Designing a minibinder against the ribonuclease E inhibitor RraB

The starting design is a 92-residue minibinder, and its target is the ribonuclease E inhibitor RraB from Duganella, possibly just one domain of that protein. All structures and binding changes here come from a computer model judging predicted interfaces, and none has been measured.

Target sequence: MFSNMRKNAPWKVDGPLLWGYFFDGQDRKKLEQLAAELNGKGYGTVGINAQQDKLVLHVEKVETHTPASLDDRDQEFYAVAERYGVFYDGMDVGPAVAPAK

Starting binder: GESRAVELPDGVWVDSSERPSGLSRVRVMMNPDDPRLDRIVAALERRFGRPVFPPWYRQSVKRDRYIAVIAGVIYVDPDEVDEAIEVVRRAL

Computed backbone of the complex, before any changes:
């Protein structure tokens, strides 16, 4: 991920970026409880959306990652997903602010 | 805010979310090397008169460990989200 972003991203990779994180589940209440725990840790809730055969929680936070810190985040989110009986599906990343018009 | 995720033909996805600014962020997820990408970007820019923002990056950690690219991001008024999705679908 980071090597691809360093080669191709039109924005700086090593600073604060808007990171999104995704959790899949079947129980809206469990995803809402997870969202509330993450809100207490500074994550904003983008939404919970129905997809074909699942619900997807999307949270986001402006933060800085290295390859090592992103791996640590993945392990943290695998563990928290297990506590709520949901699945951590991964992340996305883009610029911290919308571009000016 | 409101958010949505819609699957379109050929493995293209669109999501939207309301931002603190009051605009909706609409994101088109597809292969950045898809030859239709330029047509989709042009259609969005022509319809809304707004820039399509440079790509975002996504990784899924499920069974299919791949890096997907969010090929384009546009900010529209919330009542324009359905039309933005339709513009993308028609440009496919």

The binder sits with its fourth strand alongside a strand of the target. Binder Y57, Q59 and V61 make backbone hydrogen bonds with target V93, M91 and D89, respectively. Binder W56 rests against target L18, V93, G94 and P95, while Y57 reaches target M5, N8, A9 and W11. Binder R19 and R25 form salt bridges with target E60, and binder R27 forms one with target D92. Each step below applies one or more swaps to the baseline, the best design so far.

1. The binder takes the swap V61F, and computed binding goes up. In the loop after the fourth strand, valine touches target Y78, Y88 and D89. Phenylalanine keeps these neighbours and extends to target D74, G90 and M91, while binder K62 gains a backbone hydrogen bond to target D89. The larger ring probably covers a partly aromatic patch that valine cannot span. F61 joins the baseline.

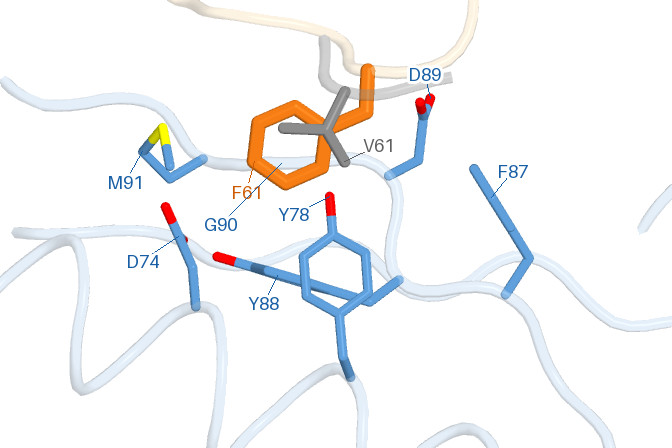
The V61F swap near target D74, Y78, Y88, D89 and M91, with the old side chain in gray, the new one in orange and target residues in blue. Only one of the repeated predictions is pictured each time, with dashes for its possible hydrogen bonds; the text counts only contacts that most of the models share.

2. With R19K and L23F, the modelled interaction gets much weaker. In the baseline, binder R19 on the second strand pairs with target E60, and L23 on the third lies against target K101. The variant cannot be placed reliably, so its contacts are unknown. Lysine keeps the charge but loses arginine's broad hydrogen-bonding head, and phenylalanine adds bulk. Either could be responsible, and both are dropped.

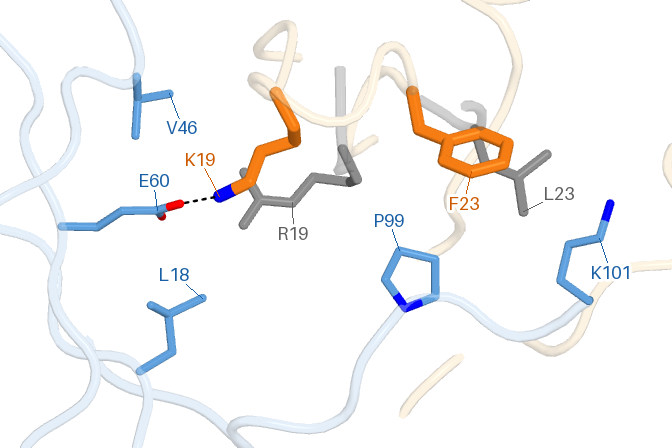
R19K and L23F, shown with target L18, V46, E60, P99 and K101.

3. Swapping in R58V and K62E sends computed binding down. Binder R58, on the paired strand, lies across target F22 and D92, and K62 forms a salt bridge with target D24. No dependable arrangement emerges for the variant. Valine lacks arginine's reach and charge, and glutamate would face target D24 and D89, although it might suit nearby target K54. The two effects cannot be separated, and the baseline stands.

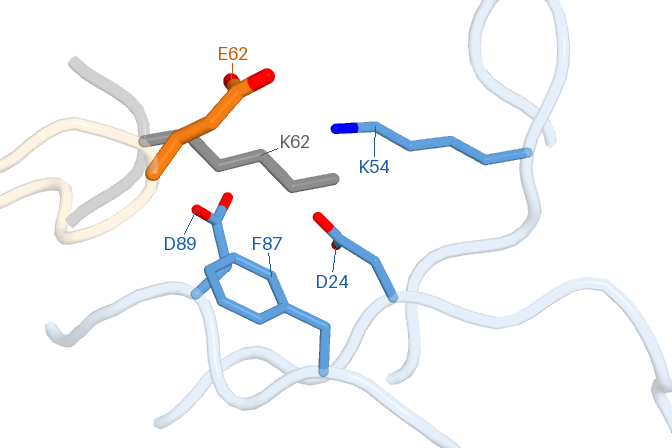
K62E among target D24, K54, F87 and D89.

4. Next come A5V, R19K, R58Q and Q59D, and computed binding falls steeply. Binder A5 only grazes target N49 and Q51, but the other positions supply a bridge to target E60, contact with target F22 and D92, and backbone pairing with target M91. The model finds no convincing placement for the variant. Removing a positive charge and adding a negative one near target D89 and D92 may be costly, though no swap is isolated. None is kept.

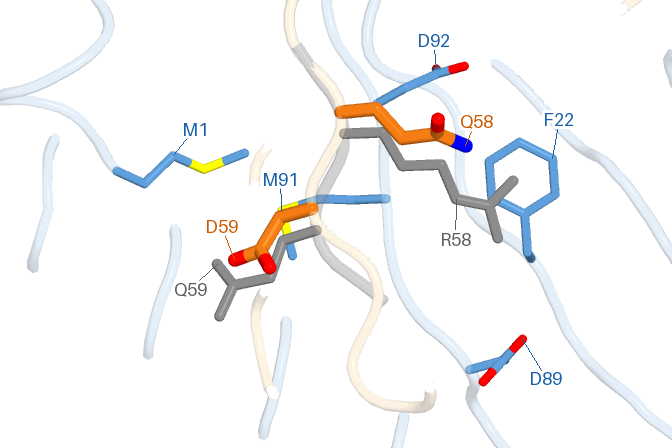
R58Q and Q59D beside target M1, F22, D89, M91 and D92.

5. The pair S3L and F61A leaves the modelled interaction far weaker. Binder S3, on the first strand, touches target V46 and hydrogen-bonds to target N49, while F61 covers the patch around target Y78. How the variant sits is uncertain. Leucine has no hydroxyl and alanine has no ring, so two separate footholds may suffer at once. The baseline keeps serine and phenylalanine.

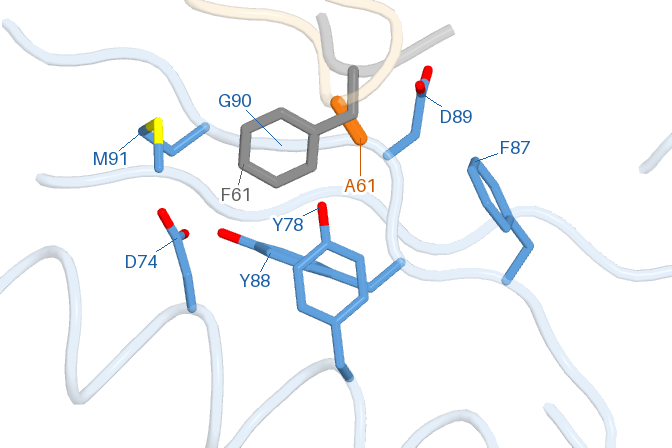
F61A with target D74, Y78, Y88, D89 and M91 around it.

6. When R27L and Y57R go in, computed binding drops sharply. Binder R27, on the third strand, had bridged to target D92, and Y57 had nestled against target M5, A9 and W11. There is no trustworthy structure of the new complex. Leucine cannot make a salt bridge, and arginine brings charge into a largely nonpolar site, so either swap could explain the loss. Both are discarded.

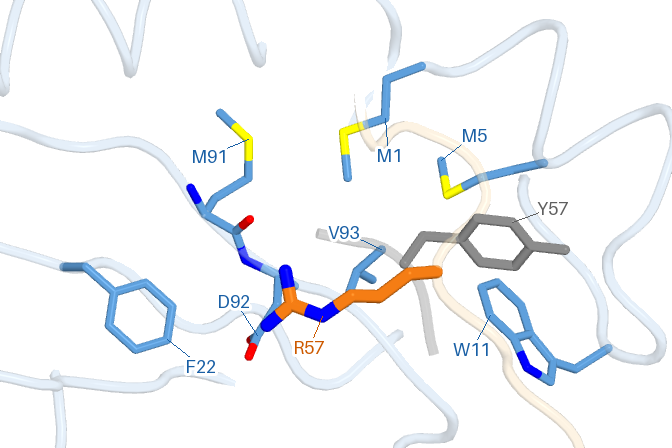
Y57R near target M5, W11 and V93, with the variant overlaid on the earlier design's pose.

7. The single swap F53Q makes the modelled interaction stronger. This binder position lies in the loop before the fourth strand, and both side chains touch target P99. The contacts do not explain the gain, but they suggest that an aromatic ring is unnecessary here. Q53 is carried forward.

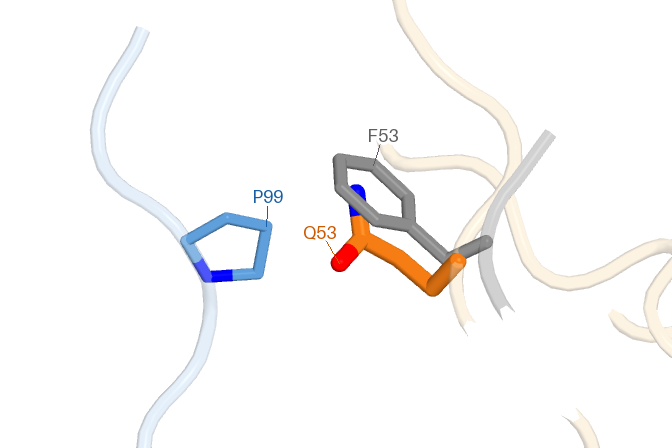
F53Q next to target P99.

8. On making Y75R, computed binding goes down a long way. Binder Y75, on the sixth strand, rests on target A98 and P99, whereas arginine only brushes target V97. Elsewhere, binder W13 loses target Q51, while binder P54 and W56 pick up target W11 and D92. A flat ring probably suits this nonpolar stretch of the target's tail better than a flexible, charged chain. Tyrosine stays.

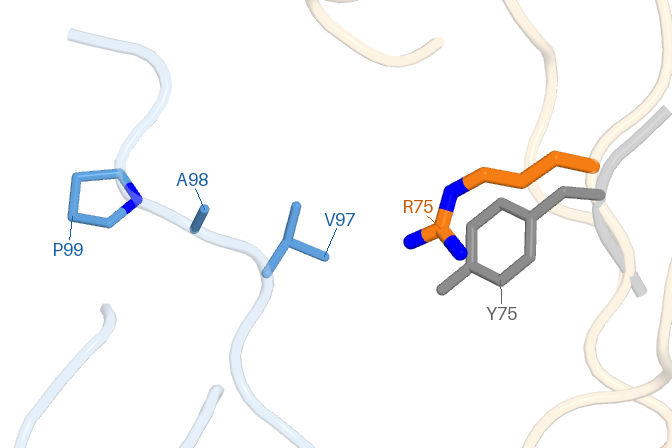
Y75R alongside target V97, A98 and P99.

9. Combining F61A with Y66I weakens the modelled interaction. Alanine still touches target Y78, Y88 and D89 and makes backbone hydrogen bonds, but no longer reaches target G90 and M91. On the binder's fifth strand, isoleucine stays against target N4 without tyrosine's hydrogen bond. Binder S60 also loses its bond to target D89, and Y57 its bond to target A9. Reduced coverage at 61 would fit step 1, though the swap at 66 may contribute. Neither is adopted.

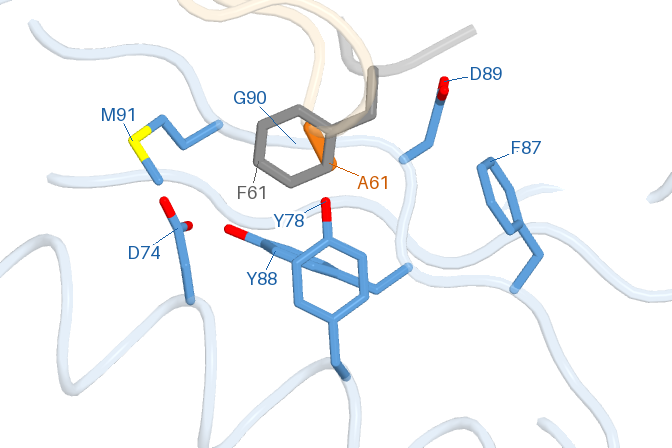
F61A facing target Y78, Y88, D89, G90 and M91.

10. With Y57F, Q59M, F61R and K62E together, computed binding is essentially unchanged. Binder F57 keeps tyrosine's neighbours but loses the hydrogen bond to target A9, and M59 preserves the backbone pairing with target M91. Binder R61 lies along target Y78, F87 and D89 and bonds to the backbone of target Y88. Binder E62 trades a bridge with target D24 for one with target K54, while sitting near the like charges of target D24 and D89. Gains and losses may cancel, and neither a ring at 61 nor a positive charge at 62 appears indispensable. The baseline is retained.

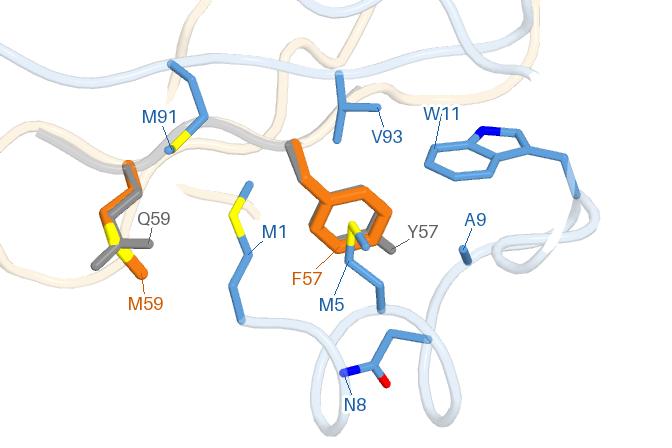
Y57F and Q59M with target M1, M5, N8, A9, W11, M91 and V93.

11. The swaps A5G and Y66F bring a large fall in computed binding. Binder A5 had light contact with target N49 and Q51, and Y66 hydrogen-bonded to target N4. Neither replacement holds a lasting contact. Binder W13 also leaves target Q51, and a new bridge from binder D77 to target K101 does not make up the difference. Glycine may loosen the first strand, or the missing hydroxyl may matter. Both swaps are set aside.

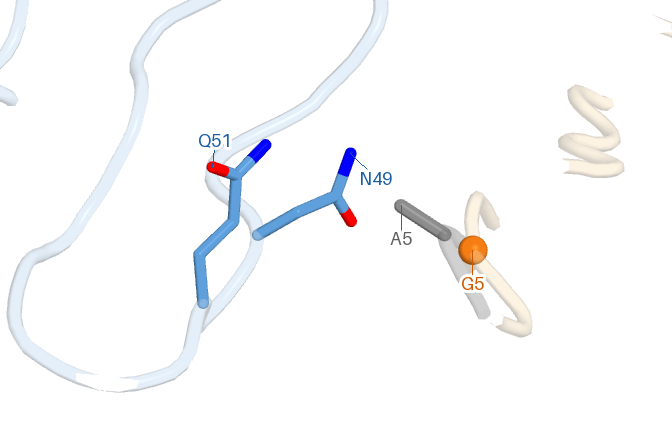
A5G near target N49 and Q51.

12. P32L and Y57F are made together, and the modelled interaction strengthens. Binder P32, in a loop, had no regular partner, and leucine now just reaches target N4 and N8. Binder F57 keeps target N8, A9 and W11 and the backbone pairing with target V93, but gives up target M5 and the hydrogen bond to A9. Tyrosine's hydroxyl thus seems dispensable, although the contacts do not reveal which swap helps. Both enter the baseline.

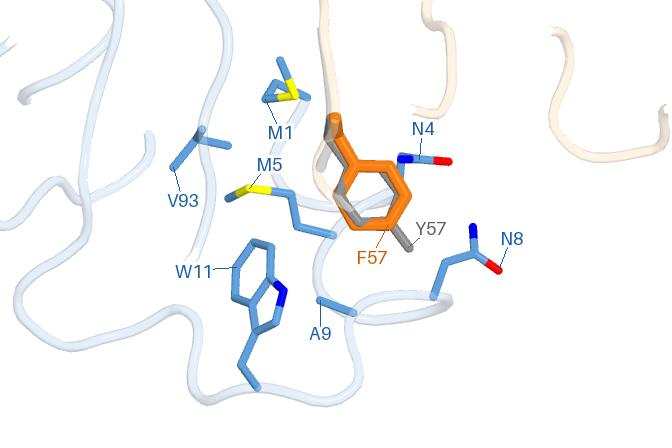
Y57F amid target M5, N8, A9, W11 and V93.

13. Under G1Y, W13L, F57W and R65N, computed binding goes down heavily. Binder Y1 meets target T45 and G47, and W57 spreads further, adding target M1, M5 and P10 and a hydrogen bond to target N4. However, binder L13 loses tryptophan's contact with target Q51, and binder S3, I67 and I70 slip away from target V46, N4 and D92. Binder position 65 stays clear of the target. The larger rings may shift the binder, or W13 may be missed. Extra contact at one site is no guarantee of a better design, and nothing is kept.

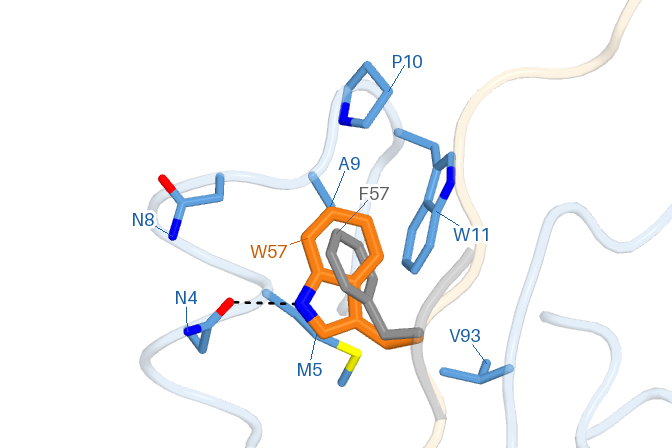
F57W surrounded by target N4, M5, N8, A9, P10, W11 and V93.

14. The lone swap E7R leaves the modelled interaction about where it was. Glutamate on the binder's first strand has no persistent partner, and arginine only skims target Q52. Charge seems to matter little at this edge, and the baseline keeps E7.

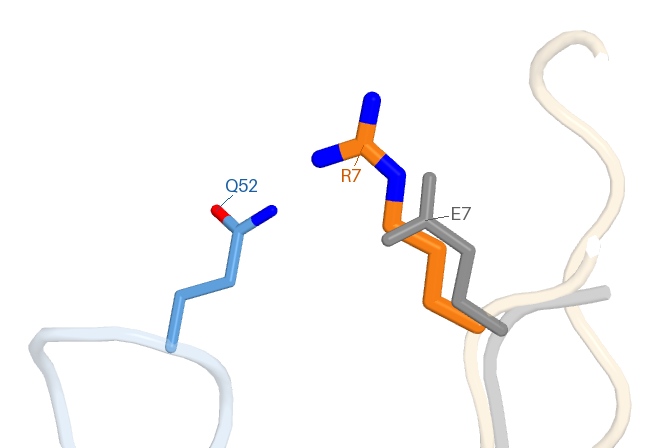
E7R close to target Q52.

15. With S17F, the modelled interaction becomes much weaker. Serine on the binder's second strand is in faint contact with target V46, and phenylalanine presses against it. Binder F57 gains target M5, and binder R58 bonds to the backbone of target M91. These additions do not account for the loss, though a bulky ring may be hard to accommodate here. Serine remains.

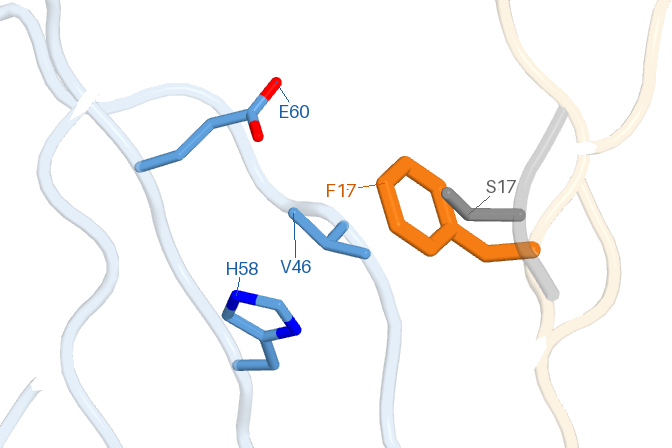
S17F with target V46, H58 and E60.

16. After A68P, computed binding is far lower. Neither residue, on the binder's fifth strand, makes sustained contact with the target. Yet binder Q53, P55 and R58 lose contact with target P99, P10 and F22, even as F57 gains target N4 and M5. Proline lacks a backbone NH and fits poorly within strands, so it probably distorts the sheet that presents these residues. Alanine is kept.

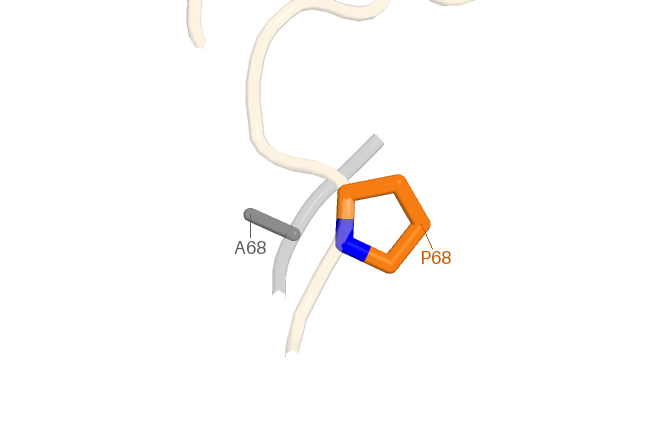
A68P, with no target residue near enough to be drawn.

17. The binder receives R4L, E7R, Q59E and V76I, and computed binding rises. Binder L4, like the arginine before it, only grazes target N49, and position 76 stays away from the target. Binder R7 now rests on target Q52. Binder E59 keeps the pairing with target M91 and adds a hydrogen bond to the backbone of target M1, possibly favored by the positive charge at that chain end. Binder F57 gains target M1 and N4, while S3 loses target V46. E7R alone made little difference, so the other swaps or their combination probably matter. All four are carried forward.

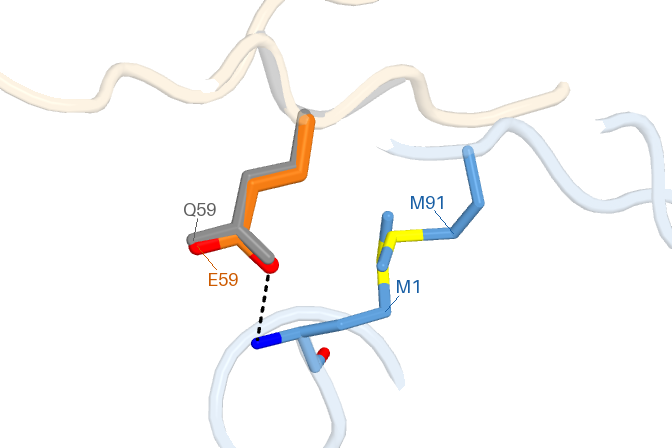
Q59E beside target M1 and M91.

The design from step 17 is the best overall. It carries R4L, E7R, P32L, F53Q, Y57F, Q59E, V61F and V76I, its predicted binding is far stronger than the starting design's, and its interface is modelled with confidence.

Final binder: GESLAVRLPDGVWVDSSERPSGLSRVRVMMNLDDPRLDRIVAALERRFGRPVQPPWFRESFKRDRYIAVIAGVIYIDPDEVDEAIEVVRRAL

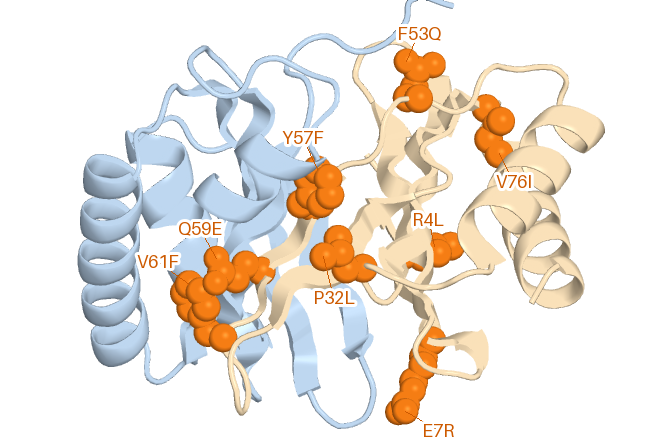
The whole final complex, with the target in pale blue, the binder in pale orange and side chains that differ from the start as orange spheres.

For this target, the predictions favor a binder strand whose backbone pairs with target D89, M91 and V93, flanked by well-fitted rings. These are tryptophan at binder 56 against target L18 and P95, phenylalanine or tyrosine at 57 against target A9 and W11, and tyrosine at 75 on target A98 and P99. At binder 61, phenylalanine beats valine over target Y78 and Y88, although arginine is tolerated alongside other swaps. Glutamine is preferred to phenylalanine at binder 53, and glutamate at 59 suits target M1.

Around this core, the favored design meets the target's acidic residues with positive charges: binder R19 and R25 at target E60, R27 and R58 near target D92 and D89, and K62 at target D24 and D89, though none is tested alone. The clearest things to avoid are arginine at binder 75, a bulky ring at 17 and proline at 68. With less certainty, because other swaps accompany them, the predictions also disfavor alanine at 61 and replacing W13, R19, R27, R58 or Y66.